# Reshaping a nanobody against the UPF0102 protein DF383_12755

The target is DF383_12755, a UPF0102 protein from a Deltaproteobacteria bacterium. Its site combines a helical surface of hydrophobic and charged side chains with a neighboring strand and nearby loops.

Target sequence: MRENWHNLCKFKHAMKQDTPCWNQAQGRLGESLAKKFLERQGFNVIAERYRSPFGEIDLVAKRGQVLLFVEVKARHGDHFGDALESVTPLKLRHFRKAVLHFLMENPEYQQDYFWELAAAAVRHHGTKTEIELVKILS

The binder is a 116-residue nanobody that starts as: QVQLQESGGGLVQAGGSLRLSCAASGNTSSDLAFGWYRQAPGKEREFVAGIFDRATLYADSVKGRFTISRDNAKNTVYLQMNSLKPEDTAVYYCAALSVVSRRSYWGQGTQVTVSS

All structures and binding effects described here come from computational prediction, not from experiment. Residues are numbered sequentially along each chain, without an antibody scheme. Each trial alters the working design, meaning the best one so far.

## Trial 1: Positions 98, 102 and 104

With binder serine 98 changed to tyrosine, arginine 102 to tryptophan and serine 104 to aspartate, predicted binding is far weaker than for the working design. Originally, Arg102 makes a salt bridge with target Glu116 and hydrogen bonds to the target backbone at Trp115 and Ile136, while Ser104 bonds to it at Gln110. The variant cannot be placed reliably, so its contacts cannot tell us which change is responsible. None is kept.

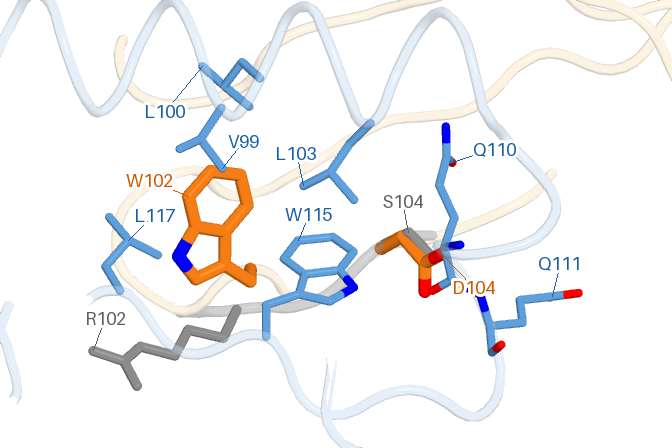
Arginine 102 to tryptophan and serine 104 to aspartate, overlaid on the earlier pose, with old side chains gray, new ones orange and target residues, including Gln110 and Trp115, blue. Each close-up shows one of several predicted models, with close polar atoms joined by dashes; the text follows the consensus of the predictions, so the two can differ.

## Trial 2: Positions 99 and 102

Relative to the working design, changing valine 99 to phenylalanine and arginine 102 to valine makes the nanobody a poorer predicted binder. Phe99 trades target Arg96 for Trp115. Val102 rests against target Phe114 and Trp115 but cannot supply arginine's salt bridge or side-chain hydrogen bonds. That loss is a plausible cost, though the ring at 99 may contribute. Both are dropped.

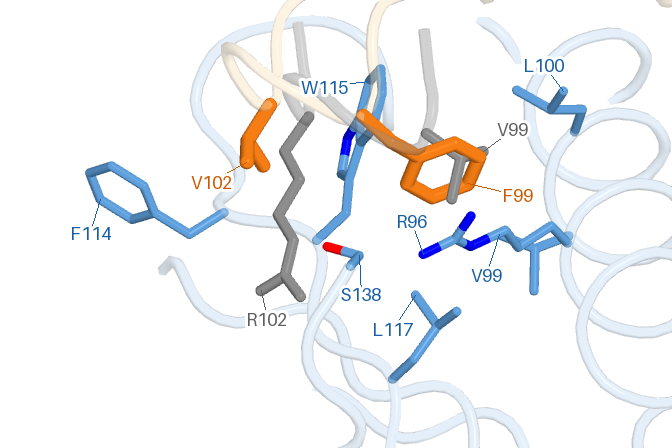
Valine 99 to phenylalanine and arginine 102 to valine, near target Arg96, Leu100, Phe114 and Trp115.

## Trial 3: Positions 53 and 97

Changing binder aspartate 53 to tyrosine and leucine 97 to phenylalanine is predicted to disfavor binding. Tyr53 replaces a salt bridge to target Lys97 with a hydrogen bond and reaches target Phe54. Phe97 gains target Trp115 but loses Leu103, perhaps because a rigid ring fits less well against the helix. Neither change is isolated, and neither stays.

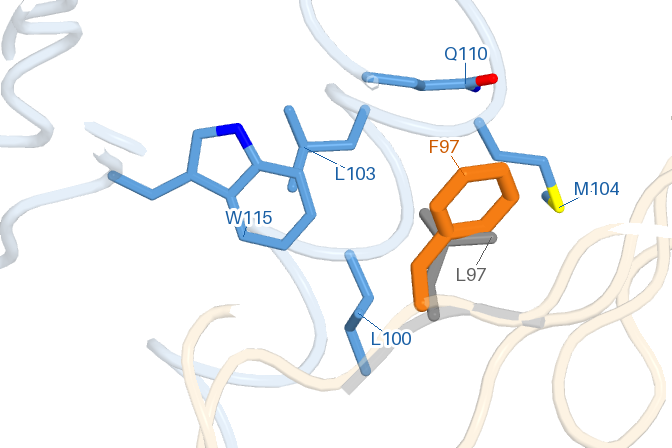
Leucine 97 to phenylalanine, with target Leu103, Gln110 and Trp115.

## Trial 4: Position 104

Computed binding with binder serine 104 changed to leucine is weaker than for the working design. Leucine gives up the hydrogen bond to target Gln110 and the contact with Trp115, lying against Gln111 instead. Binder Tyr37 also loses its hold on target Met104 and Pro107, suggesting that extra bulk here displaces the framework. Serine remains.

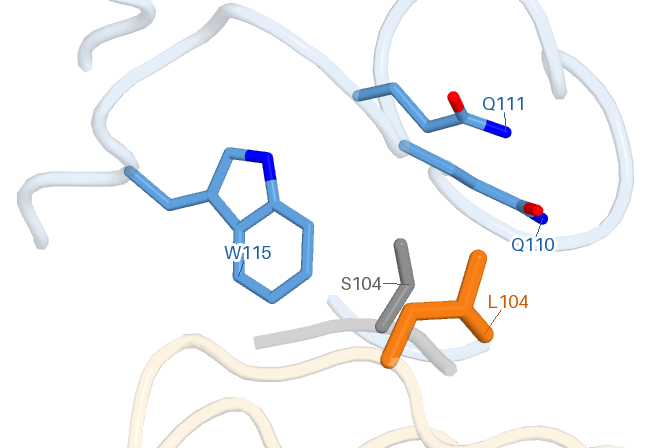
Serine 104 to leucine, beside target Gln110, Gln111 and Trp115.

## Trial 5: Positions 52 and 97

Changing phenylalanine 52 to tyrosine and leucine 97 to valine gives a predicted binder about equivalent to the working design. Tyr52 keeps target Phe54, Lys97 and Leu100 but loses Met104. Val97, although smaller than leucine, adds target Leu100 and Trp115. The changes may each be neutral or may cancel, and the working design stands.

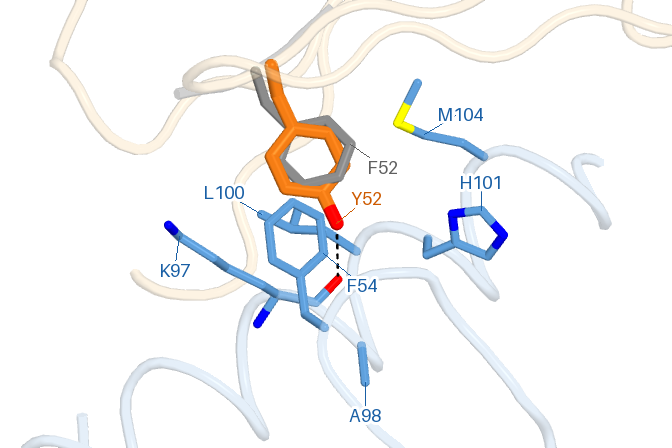
Phenylalanine 52 to tyrosine, among target Phe54, Lys97, Leu100 and Met104.

## Trial 6: Position 33

Alanine 33 to proline, in the binder's CDR1, disfavors binding in the prediction. Either residue touches target Leu100, but CDR3 contacts shift: binder Val99 loses target Arg96 and Val99, and binder Arg102 loses its bond to target Ile136. Other contacts are gained, so the cause is unclear. Alanine stays.

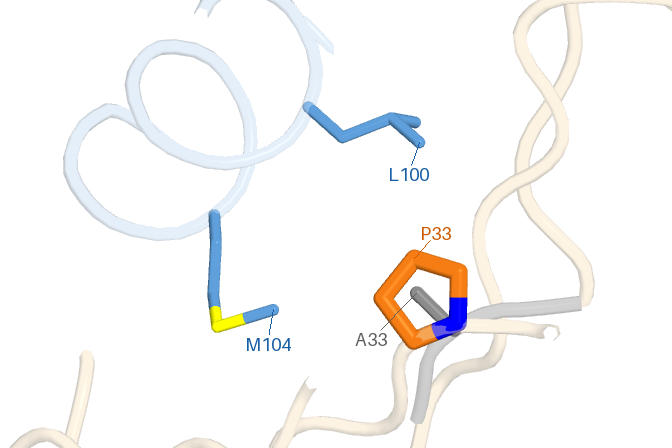
Alanine 33 to proline, facing target Leu100 and Met104.

## Trial 7: Positions 33, 57 and 97

With binder alanine 33 changed to proline, leucine 57 to phenylalanine and leucine 97 to valine, modelled binding is about level with the working design. Pro33 now also reaches target Met104, Phe57 extends beyond target His101 to Pro53 and Met104, and Val97 meets target Leu100, Leu103 and Trp115. Since proline alone is unfavorable, one or both of its companions probably compensate. The set is not adopted.

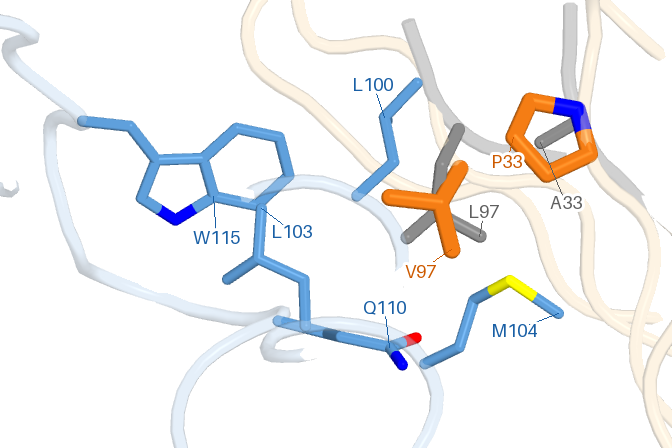
Leucine 97 to valine and alanine 33 to proline, with target Leu100, Leu103, Met104 and Trp115.

## Trial 8: Position 99

Relative to the working design, valine 99 to leucine makes the nanobody a better predicted binder. Leucine retains target Arg96, Val99 and Leu100 while exchanging Leu117 for Trp115. It is one carbon longer and branches farther from the backbone, which plausibly helps it span the hydrophobic surface between helix and strand. Leu99 joins the working design.

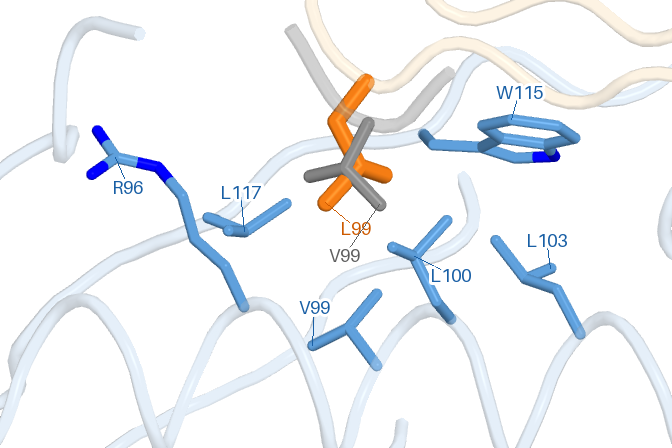
Valine 99 to leucine, surrounded by target Arg96, Val99, Leu100, Trp115 and Leu117.

## Trial 9: Positions 97, 99 and 104

Changing leucine 97 to methionine, leucine 99 to phenylalanine and serine 104 to asparagine in the binder is predicted to disfavor binding strongly. Beforehand, both leucines touch the target helix and Trp115, and the serine bonds to target Gln110. No dependable arrangement emerges for the variant, so crowding is only a guess. All three are discarded.

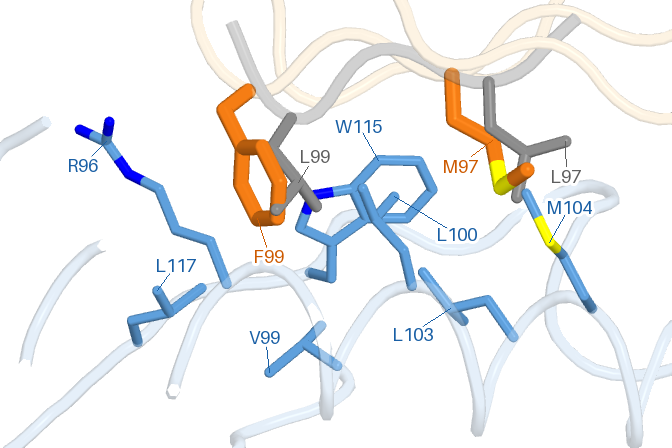
Leucine 99 to phenylalanine and leucine 97 to methionine, with target Leu100, Leu103 and Trp115.

## Trial 10: Positions 55, 57 and 104

With binder alanine 55 changed to tyrosine, leucine 57 to phenylalanine and serine 104 to alanine, predicted binding is stronger than for the working design. Tyr55 adds target Pro53 and His101 to alanine's contact with Phe54, and Phe57 covers target Met104 as well as His101. Ala104 stays against target Gln110 without serine's hydrogen bond, so that bond appears dispensable. Broader aromatic coverage could explain the gain, but the credit belongs to the set, which is carried forward.

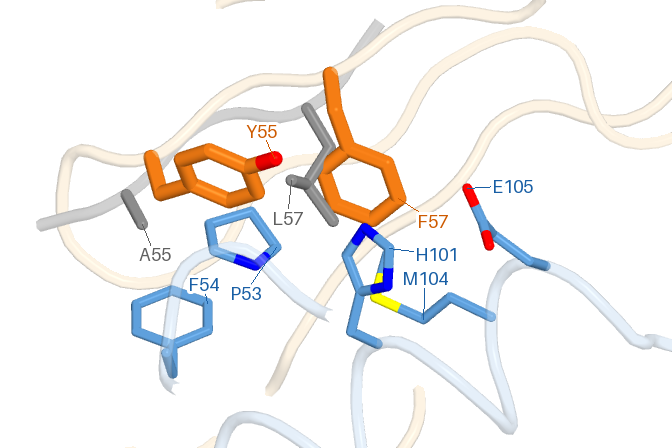
Leucine 57 to phenylalanine and alanine 55 to tyrosine, near target Pro53, Phe54, His101 and Met104.

## Trial 11: Positions 35, 57 and 99

Changing glycine 35 to lysine, phenylalanine 57 to leucine and leucine 99 to isoleucine gives a much poorer predicted binder than the working design. Lys35 hydrogen bonds to target Gln110, Leu57 only grazes target Met104, and Ile99 swaps target Trp115 for Leu117. Binder Tyr37 loses its bond to target Met104 and its contact with Pro107. A long, charged side chain in glycine's place may wedge the surfaces apart, although two previously adopted residues are also removed. Nothing is kept.

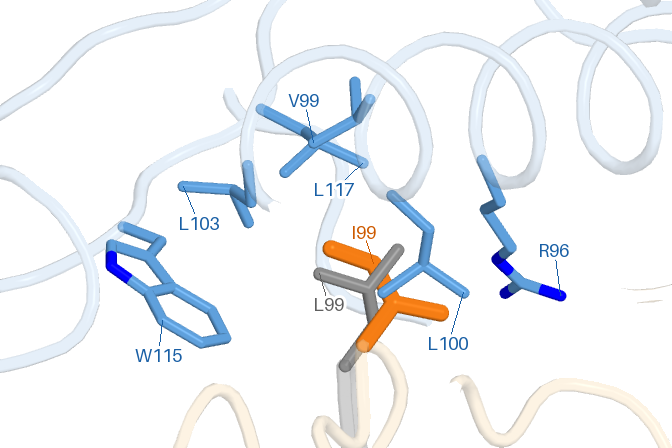
Leucine 99 to isoleucine, among target Arg96, Val99, Leu100, Trp115 and Leu117.

## Trial 12: Positions 53, 98 and 103

In the binder, aspartate 53 to arginine, serine 98 to aspartate and arginine 103 to lysine together have a roughly neutral influence on computed binding. Positions 98 and 103 only skim target Trp115, before and after. Arg53 puts a positive charge beside target Lys97, where aspartate makes a salt bridge. That bridge may therefore be worth little, or new hydrogen bonds from binder Arg102 and Trp106 may offset its loss. The working design is unchanged.

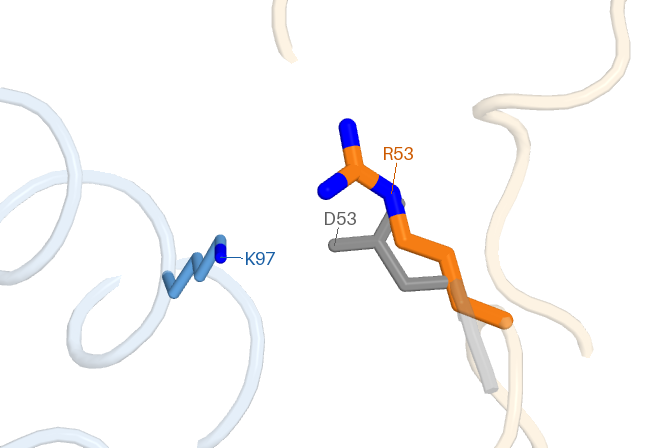
Aspartate 53 to arginine, next to target Lys97.

## Trial 13: Position 34

Expected binding with binder phenylalanine 34 changed to methionine is about level with the working design. Both residues make only glancing contact with target Met104, and no other contacts change, as befits a position with little direct role in the interface. Phenylalanine remains.

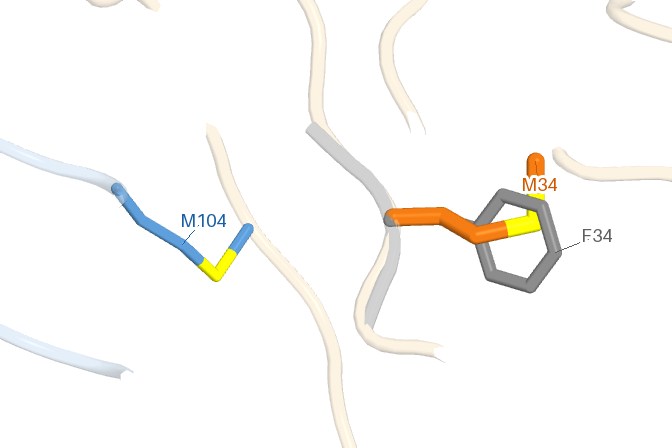
Phenylalanine 34 to methionine, with target Met104.

## Trial 14: Positions 52, 57 and 104

Relative to the working design, changing phenylalanine 52 to glutamate, phenylalanine 57 to leucine and alanine 104 to methionine makes the nanobody a far poorer predicted binder. Glu52 bonds to the backbone of target His101 but loses target Met104, and Leu57 shifts from target His101 to Glu105. The new methionine still touches target Gln110, while binder Tyr37 again loses its backbone bond and its contact with target Pro107. A charge on a hydrophobic patch and bulk at binder position 104 are both plausible costs. The set is dropped.

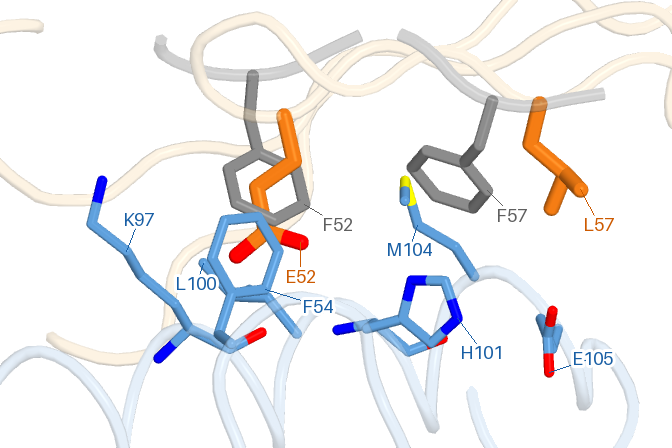
Phenylalanine 52 to glutamate and phenylalanine 57 to leucine, near target Phe54, His101, Met104 and Glu105.

## Trial 15: Positions 33, 97 and 102

Changing binder alanine 33 to proline, leucine 97 to valine and arginine 102 to lysine has little net influence on predicted binding. Pro33 keeps alanine's partners, while Val97 gains target Leu100 and loses Leu103 and Gln110. Lys102 lets go of target Trp115 but preserves the salt bridge to Glu116, hinting that charge is much of what this position supplies. None is carried forward.

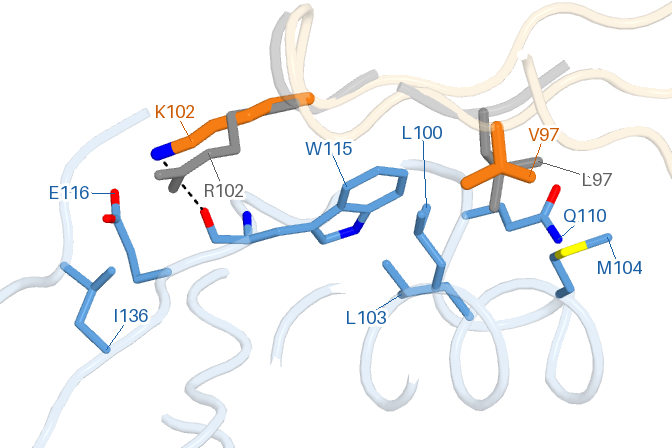
Leucine 97 to valine and arginine 102 to lysine, with target Leu100, Leu103, Trp115 and Glu116.

## Trial 16: Positions 52 and 97

With binder phenylalanine 52 changed to isoleucine and leucine 97 to valine, modelled binding is stronger than for the working design. Ile52 keeps target Phe54, Lys97, Leu100 and Met104 and adds His101. Val97 holds target Leu103 and Trp115 while trading Met104 and Gln110 for Leu100, and binder Trp106 gains a hydrogen bond to target Gln110. The smaller branched side chains may let the surfaces settle together, though neither is tested alone. Both enter the working design.

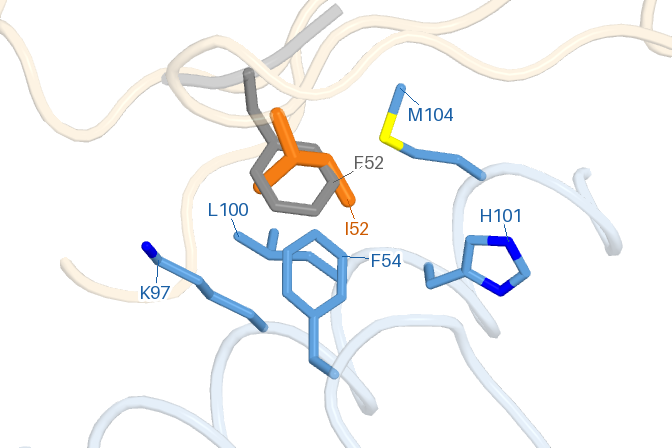
Phenylalanine 52 to isoleucine, among target Phe54, Lys97, Leu100, His101 and Met104.

## Trial 17: Position 55

Tyrosine 55 to glutamate gives a predicted binder roughly equivalent to the working design. Glutamate still lies against target Phe54 but no longer reaches Pro53. The aromatic ring thus seems unnecessary in this background, though with no gain from replacing it, Tyr55 stays.

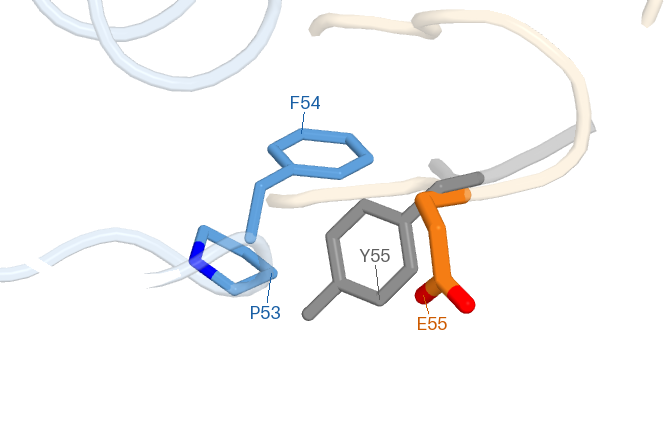
Tyrosine 55 to glutamate, beside target Pro53 and Phe54.

## Trial 18: Positions 100 and 102

Valine 100 to aspartate and arginine 102 to lysine, in the binder's CDR3, are predicted to be about neutral for binding. The valine has no consistent partner, whereas Asp100 forms a salt bridge with target Arg96. Lys102 keeps the bonds to target Trp115 and Glu116 but approaches the like charge of target Lys135. Attraction and repulsion may cancel, or water may screen both. Neither change is adopted.

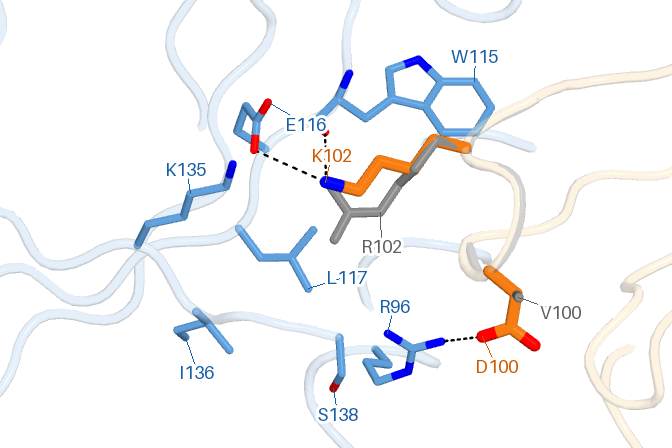
Arginine 102 to lysine and valine 100 to aspartate, near target Arg96, Trp115, Glu116 and Lys135.

## The resulting design

The best design overall is the one from trial 16: QVQLQESGGGLVQAGGSLRLSCAASGNTSSDLAFGWYRQAPGKEREFVAGIIDRYTFYADSVKGRFTISRDNAKNTVYLQMNSLKPEDTAVYYCAAVSLVSRRAYWGQGTQVTVSS

It differs from the starting nanobody at Ile52, Tyr55, Phe57, Val97, Leu99 and Ala104. Its predicted binding is far stronger and its interface is modelled with confidence, though whether it really binds is unknown.

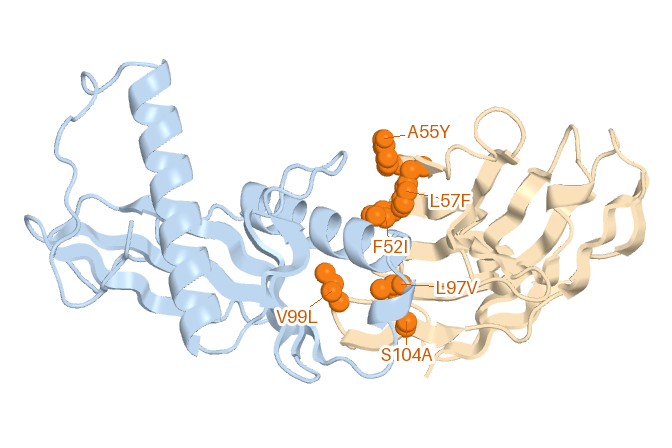
The final complex, with the target pale blue, the binder pale orange and side chains that differ from the start as orange spheres.

## What this target wants from a binder

The predictions favor well-fitted hydrophobic side chains over target Phe54, Leu100, Leu103, Met104 and Trp115. On the binder, that means isoleucine at 52, phenylalanine at 57, valine at 97 and leucine at 99, with only Leu99 shown to help on its own. Around this core they favor a small residue at binder position 104 and a positive one at 102, facing target Glu116. Framework Tyr37 and Trp106 hold target Pro107 and Gln110, and every variant seen to lose Tyr37's bond to the target backbone is predicted to bind more weakly.

Binder positions 34, 53, 55 and 100 look more permissive, and adding or removing a salt bridge need not change the outcome. The predictions argue against leucine at binder position 104 and against proline at 33 by itself. With less certainty, because these changes come in groups, they also discourage other large residues at 104, phenylalanine at 97 or 99, lysine at 35, glutamate at 52 and loss of the positive charge at 102.